Nanobody design against a Phormidesmis DUF2442 domain-containing protein

Target, the DUF2442 domain-containing protein from Phormidesmis: MLATKPITTLIESVSYEAKGRCFEISLDNGSKLLVPVDLLVMELWEDGQLKAVPRPTDAQLSTVQVWSGGRSIDIDCIKQNFGLEQLLRAVAS

Starting nanobody, with both chains numbered sequentially: QVQLQESGGGLVQTGGSLRLSCKASGRTSDVYIMAWSRQAPGKQREFVASILLSKDKGYYSGSVKGRFTVSRDNAKETVYLQMNDLKPEDSAVYYCAAEGYSDGEDSFRYRIYWGRGTQVTVSS

Modelled complex:
């Protein structure tokens, strides 16, 4: 994470690319980010317990949308949300 | 843990206005965005508006831009959504959310804490 300031760049669009099983994210500074789904840690809390998230299908992942004014992406049907800083960290590690 | 309480929903005529409120309490130091979303029956939850708390800067979906304004009352830990020129398609349950990154050192996680929602119904 960048320690001194929040990232000022925003997500402009997101789509799911099934062939590579990744999210393609376009940023408002003109750059693109490709995020393999398998690099993302998915958690679900249900009835006070951490539950395993079943491997999401292409259909579920295709519902991904830009969230919070461009600060994150959301997949409502599997209750997962990933912030832009989290996405950047995932691909840089 | 962040607790959220929405208020201000109700029935309003087309062209009318409503002001929603969301009071955040609990462990709010890691929250840097307060947001509004909405969900109509049979539809996916959609983003409405958010405010970046450090700058009091609002962000809006295209469907509400120019009609809705998000703002904050620093003294009361309350975020507002002013909804003007309401249309029947604005009818939905509106949810407040508090968003930020967890302080966990083992994983860096974007967290969203959801309110219970408040119904807005716009009649023709």
């Amino acid at each position: 994470m960048l320690a001194t300031k929040p990232i000022t760049t925003l997500i402009e669009s997101v789509s799911y690319e099934a062939k590579g099983r990744c999210f393609e994210i376009s940023l408002d500074n003109g750059s693109k980010l490709l995020v393999p789904v398998d690099l993302l840690v998915m958690e679900l809390w249900e009835d006070g317990q951490l539950k395993a998230v079943p491997r999401p299908t292409d259909a579920q992942l295709s519902t991904v949308q830009v969230w919070s004014g461009g600060r994150s992406i959301d997949i409502d049907c599997i209750k997962q949300n990933f912030g832009l800083e989290q996405l950047l960290r995932a691909v840089a590690s | 843990q962040v607790q959220l309480q929405e208020s201000g929903g109700g029935l309003v005529q087309t062209g009318g206005s409503l002001r929603l409120s969301c009071k955040a309490s609990g462990r709010t130091s890691d929250v840097y965005i307060m947001a509004w979303s909405r969900q109509a029956p049979g539809k996916q939850r959609e983003f409405v508006a958010s405010i970046l708390l450090s700058k009091d800067k609002g962000y809006y979906s295209g469907s509400v831009k120019g009609r809705f304004t998000v703002s904050r009352d620093n003294a009361k830990e309350t975020v507002y959504l002013q909804m003007n020129d309401l249309k029947p398609e604005d009818s939905a349950v509106y949810y407040c959310a508090a968003e930020g990154y967890s302080d966990g050192e083992d994983s860096f996680r974007y967290r969203i804490y959801w309110g219970r929602g408040t119904q807005v119904t716009v009649s023709s």

Every structure and outcome here was computed, and none comes from a binding measurement.

Step 1. The nanobody received I to L at position 33, S to V at 50, Y to W at 59 and Y to P at 101. On the target, I33 had touched R71, S50 had hydrogen-bonded to S68, and Y59 had met L10, G69 and R71. Y101 in CDR3 had lain against target G83 and E85, hydrogen-bonding to L84 and E85. Predicted affinity fell sharply, and the starting design remained the parent, the best so far. No reliable complex emerged. Proline removes both a ring hydroxyl and a backbone NH, a plausible cost, though no change was isolated.

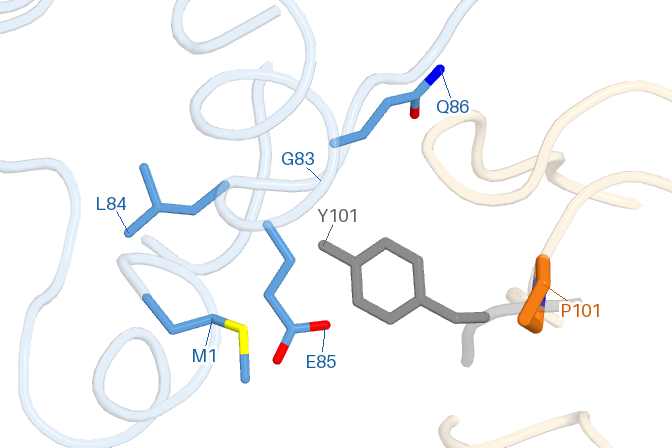
Y to P at position 101, with the old side chain gray, the new one orange and target residues, including G83, L84 and E85, blue. Each close-up shows one of several predicted models, with close polar atoms joined by dashes; the text counts only contacts that most of the models share.

Step 2. The changes were Y to N at position 59, Y to F at 101, R to H at 111 and I to M at 112. Both tyrosines had hydrogen-bonded to the target, while R111 had grazed target W45 and I112 had rested against target N81. The set was predicted to be very damaging. The nanobody's placement became uncertain, perhaps because both tyrosine hydroxyls were gone.

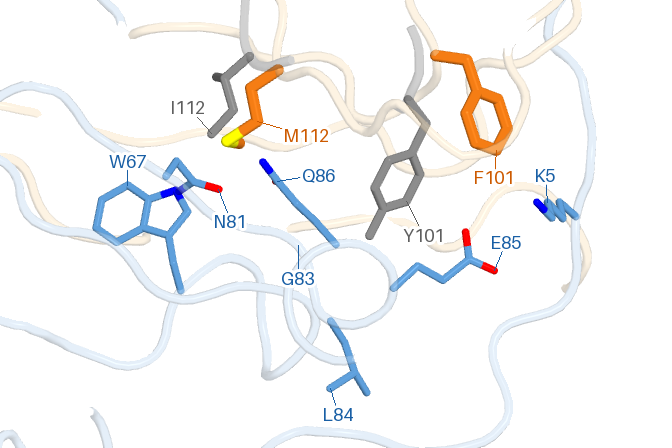
Y to F at 101 and I to M at 112, with target N81, G83, L84 and E85.

Step 3. This step combined Y to L at position 32, I to V at 33, F to I at 108 and Y to A at 110. On the target, Y32 had brushed E85, I33 had touched R71, and F108 had covered helix residues E85, Q86 and R89. Y110 had lain across target S72, N81 and G83, its backbone bonding to Q86. By the model, the variant was much less likely to bind. It had no dependable pose, and the smaller side chains probably left gaps.

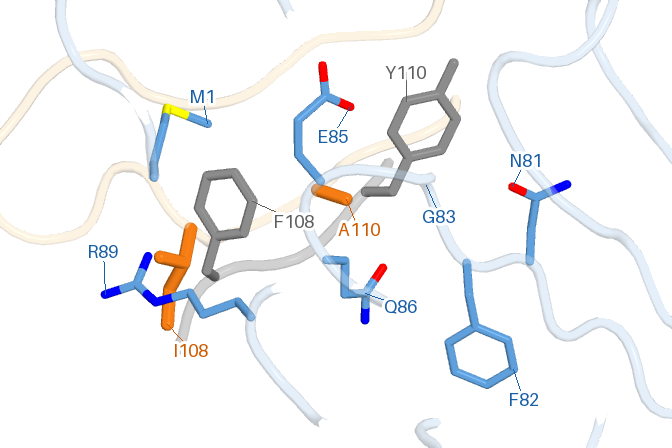
Y to A at 110 and F to I at 108, overlaid on the parent's pose, with target N81, G83, Q86 and R89.

Step 4. L to F at position 52 in CDR2 came with R to L at 111. L52 had leaned on target R71, and R111 had only skimmed target W45. The pair was expected to hurt. No trustworthy structure showed why, although the larger ring may have crowded R71.

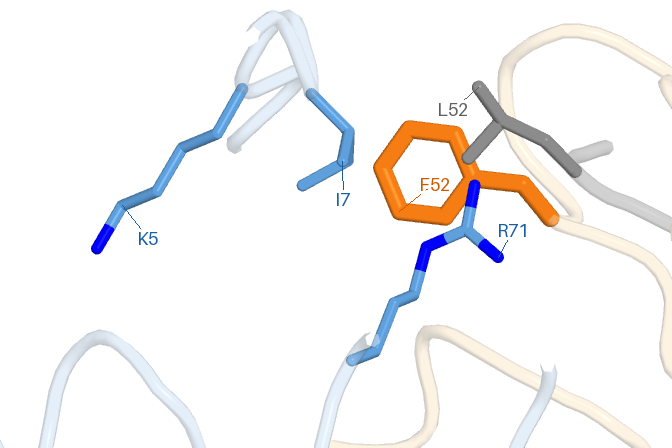
L to F at 52, with target K5, I7 and R71.

Step 5. The changes were I to V at position 33, Y to G at 101, F to V at 108 and R to I at 109. I33 had touched target R71, and both rings had met the target helix around E85. R109 had hydrogen-bonded to the backbone of target V41 and lain beside E43. Predicted affinity dropped steeply. The complex was unresolved, plausibly because CDR3 had lost aromatic surface and a positive charge near an acid.

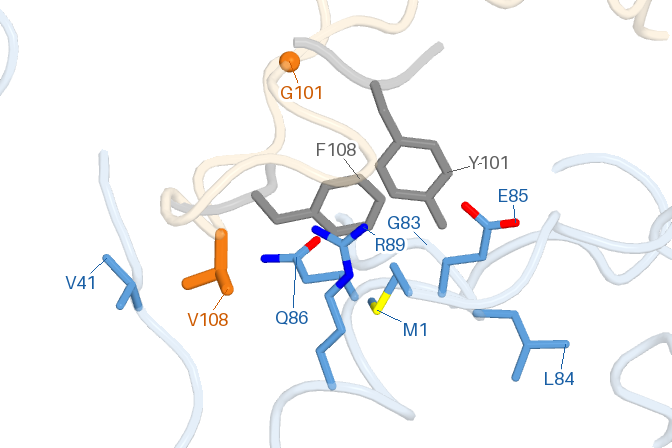
F to V at 108 and Y to G at 101, with target G83, E85, Q86 and R89.

Step 6. Y to H at position 32, Y to D at 101 and F to Y at 108 altered residues that had all reached target E85, Y32 only faintly. The model rated the result far less likely to bind. Without a credible pose the cause stayed open, but an aspartate beside E85 would bring like charges together.

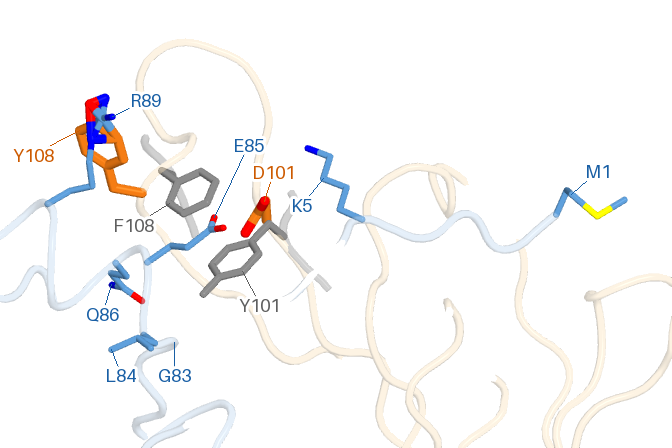
F to Y at 108 and Y to D at 101, with target L84, E85, Q86 and R89.

Step 7. CDR3 received E to P at position 105, D to G at 106 and F to W at 108. Neither acid had made a lasting contact, while F108 had covered target E85, Q86 and R89. Predicted affinity rose, and this design became the parent. W108 kept those partners, P105 met target W45 and bonded to it through its backbone, and G106 grazed target E43 and W45. R109 gained a hydrogen bond to the target's N81 backbone, while Y101 lost G83 and L84. Removing acids near E43, reshaping the loop or enlarging the ring could each have contributed.

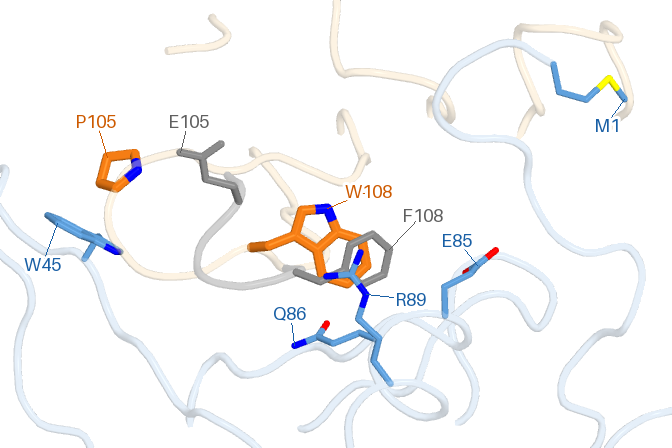
F to W at 108 and E to P at 105, with target W45, E85, Q86 and R89.

Step 8. In CDR2, K to D at position 55 accompanied Y to W at 59. K55 had no persistent partner, and Y59 had hydrogen-bonded to target R71. The pair was predicted to be advantageous and was carried forward. W59 lay against target G69, and D55 stayed free. Y101 regained target G83 and L84 but lost a hydrogen bond to E85, and Y110 left target N81. A broad ring may suit the exposed backbone of a glycine. W59 had also featured in step 1, which suggested the trouble there came from its companions.

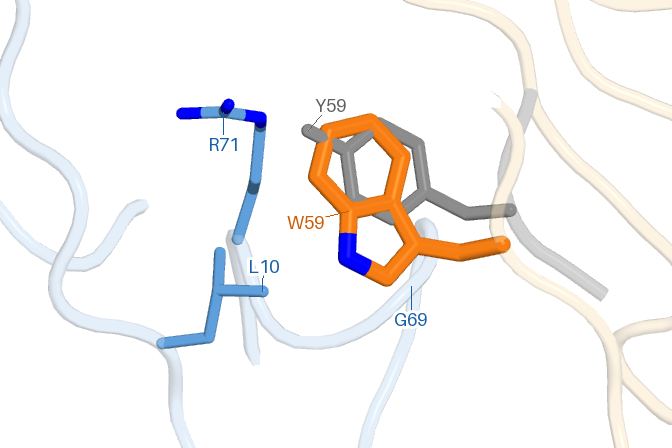
Y to W at 59, with target L10, G69 and R71.

Step 9. D to G at position 30 in CDR1 and S to A at 54 in CDR2 replaced residues with no regular target contact. They were expected to hurt badly. Neither new residue reached the target. Y110 recovered target N81, but P105 lost target W45 and S107 lost its hydrogen bonds to target E43. An indirect effect on loop shape was possible, though the contacts did not explain so large a drop.

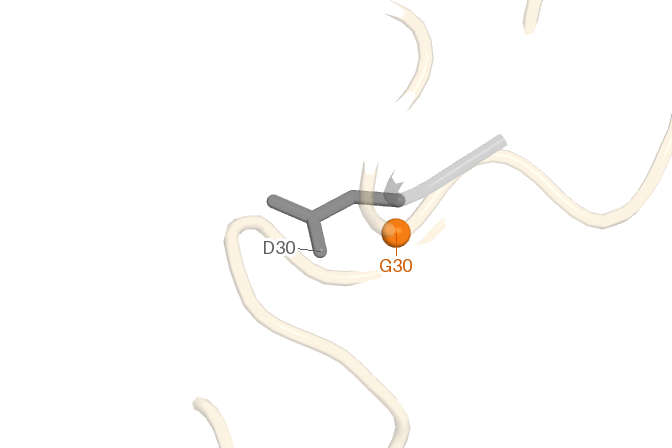
D to G at 30, with no target residue close enough to draw.

Step 10. The changes were I to V at position 33, W to S at 108 and I to V at 112. The old residues had touched target R71, the E85–R89 helix and N81, respectively. Predicted affinity fell a long way. No pose was convincing; every side chain had shrunk, and serine probably left the helix uncovered.

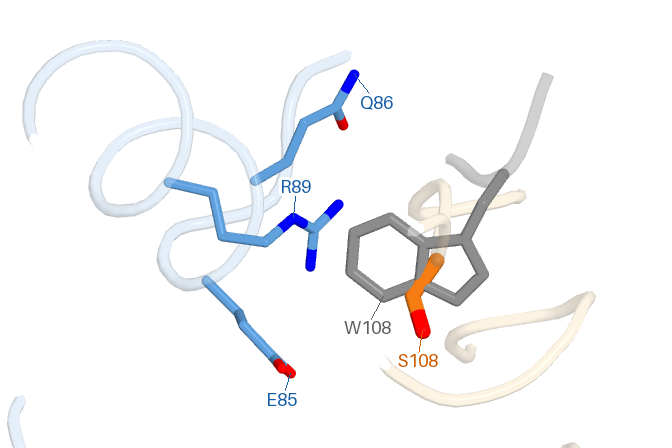
W to S at 108, with target E85, Q86 and R89.

Step 11. D to G at position 30 was paired with Y to D at 32. D30 had been free of the target, and Y32 had brushed target R71. The variant was less likely to bind, by the model. Neither new residue held a contact. Framework R45 lost its salt bridge to target D76, P105 lost target W45, and S107 lost its backbone bond to target E43. These distant losses hinted at a small shift in pose.

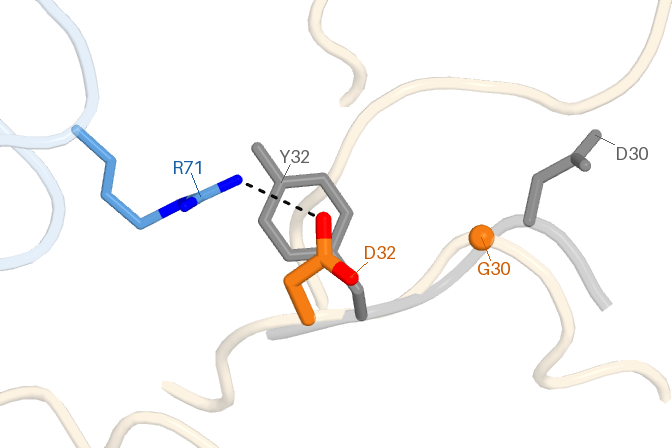
Y to D at 32 and D to G at 30, with target R71.

Step 12. I to V at position 33, S to L at 50 and I to F at 112 were made together. On the target, I33 had met R71, S50 had skimmed S68 and G69, and I112 had met N81. The combination was predicted to be severely damaging. The model could not place it reliably, possibly because positions 50 and 112 lacked room for extra bulk.

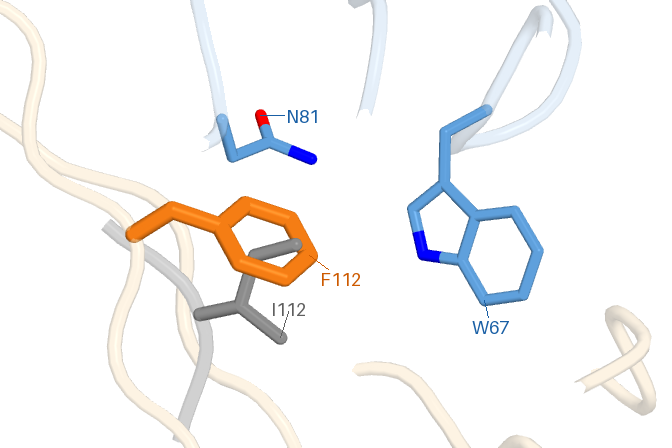
I to F at 112, with target W67 and N81.

Step 13. S to D at position 50 came with Y to G at 110. S50 had sat lightly against target S68 and G69, while Y110 had covered target S72 and G83 and bonded to Q86 through its backbone. Predicted affinity plunged. The binding mode was uncertain. Glycine could keep a backbone bond but offered no ring, and the aspartate may have been an unpaired charge at the interface.

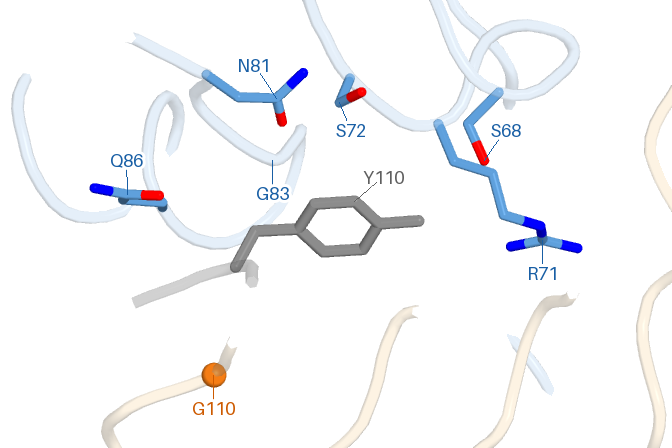
Y to G at 110, overlaid on the parent's pose, with target S72, G83 and Q86.

Step 14. The changes were S to L at position 50, E to L at 99, W to E at 108 and Y to N at 110. S50 had grazed target S68, E99 had hydrogen-bonded to it, and the rings had spanned target S72, G83 and the helix. This was expected to hurt greatly. No firm pose remained, plausibly because leucine cannot replace that hydrogen bond and neither polar substitute matches a ring's surface.

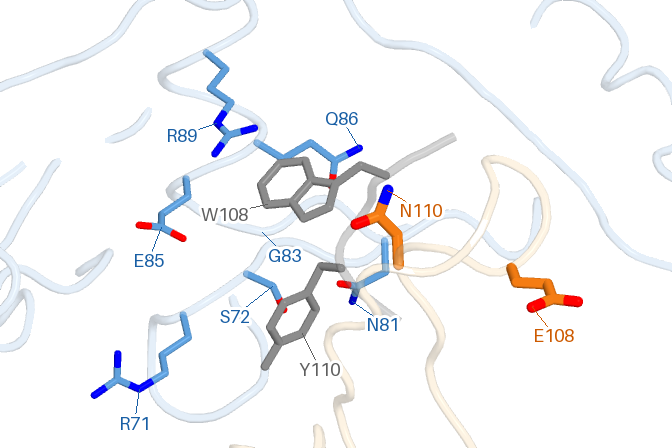
Y to N at 110 and W to E at 108, overlaid on the parent's pose, with target S72, G83, E85 and R89.

Step 15. CDR3 took Y to N at position 101, S to N at 107 and W to K at 108. Y101 had engaged target G83, L84 and E85, S107 had hydrogen-bonded to target E43, and W108 had covered the helix. By the model, binding became far less likely. The arrangement was unresolved, and losing both rings at the helix was a reasonable suspect.

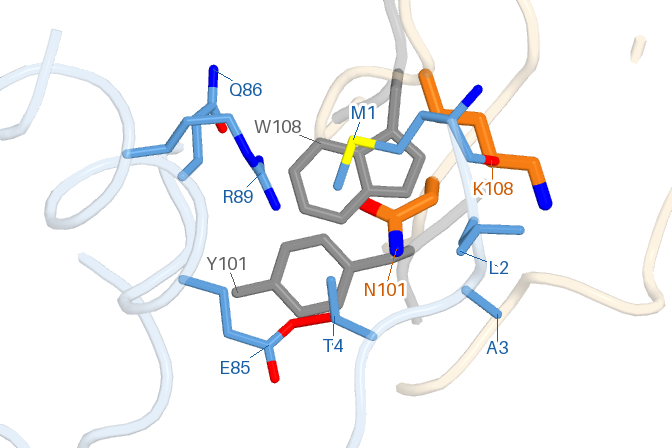
Y to N at 101 and W to K at 108, with target E85, Q86 and R89.

Step 16. This step made I to P at position 33, S to Q at 50 and R to H at 109. I33 had touched target R71, and S50 had skimmed target S68 and G69. R109 had bonded to the target backbone at V41 and N81 and formed a salt bridge with E43. The changes were predicted to be highly damaging. No dependable complex formed in the model. Histidine, shorter and mostly neutral, probably could not sustain arginine's network.

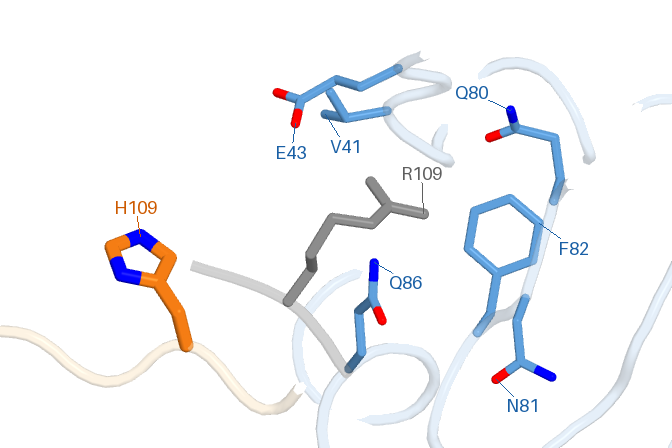
R to H at 109, overlaid on the parent's pose, with target V41, E43 and N81.

Step 17. The changes were Y to W at position 101, P to A at 105, Y to A at 110 and I to Y at 112. On the target, Y101 had engaged G83 to E85, P105 had met W45, Y110 had met S72, G83 and Q86, and I112 had met N81. Predicted affinity declined heavily. The pose was doubtful, and larger residues nearby seemingly could not make up for the ring removed at 110.

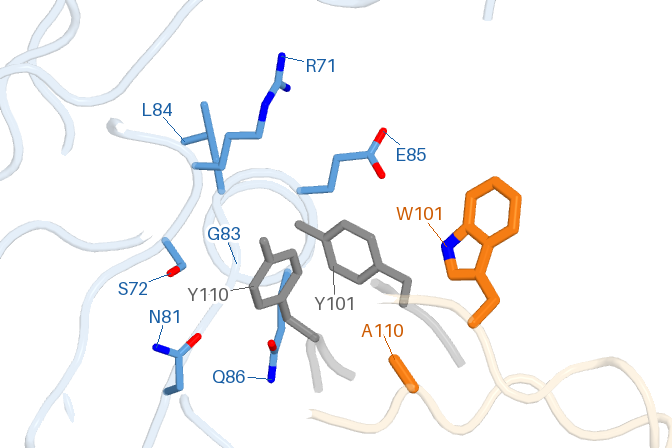
Y to W at 101 and Y to A at 110, overlaid on the parent's pose, with target S72, G83, L84 and E85.

Step 18. D to G at position 30 and Y to D at 32 were joined by K to S at 57 and G to P at 58. Only Y32 had touched the target, faintly, at R71. The set was expected to help and was kept. None of the new residues held a contact, but I33 and Y110 gained target S68, while R109 lost its bond to target N81. Since the CDR1 pair alone had been unfavorable in step 11, the CDR2 pair made the difference, perhaps by stiffening that loop or removing a positive charge.

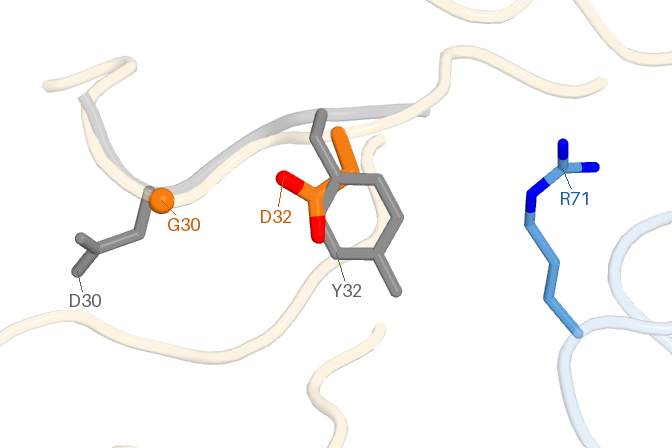
Y to D at 32 and D to G at 30, with target R71.

The best design combined the changes of steps 7, 8 and 18. It had a confidently modelled interface and was predicted to be far more likely to bind than the start.

Final nanobody: QVQLQESGGGLVQTGGSLRLSCKASGRTSGVDIMAWSRQAPGKQREFVASILLSDDSPWYSGSVKGRFTVSRDNAKETVYLQMNDLKPEDSAVYYCAAEGYSDGPGSWRYRIYWGRGTQVTVSS

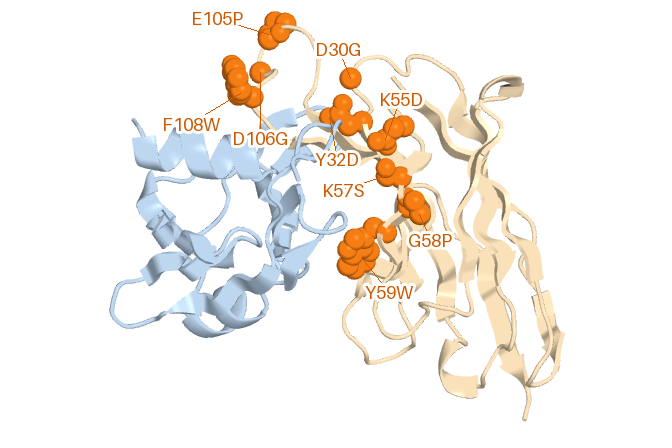
The final complex, with the target pale blue, the nanobody pale orange and side chains that differ from the start as orange spheres.

The predictions favored aromatic CDR3 side chains around target G83 and the following helix: Y101 hydrogen-bonding to L84, E85 and Q86, W108 against R89, and Y110 over S68, S72 and G83. They also favored a long, positive R109 for target V41 and E43, a hydrogen-bond acceptor at E99 for target S68, and a medium aliphatic I112 against target N81. I33 ended beside target S68, and W59 over target G69.

The framework, never varied, supplied the rest. S37, R45, F47 and W114 surrounded target W67, R45 formed salt bridges with target D74 and D76, and Q44 bonded to the backbone of target T63.

The predictions disfavored variants that stripped the rings from 101, 108 or 110, replaced Y101 or R109, or enlarged S50 or I112. These changes always came in groups, so each warning was an inference. Loop residues away from the target also mattered: the favored design had shed acids at 105 and 106 and lysines at 55 and 57, and its CDR1 changes were accepted only alongside S57 and P58.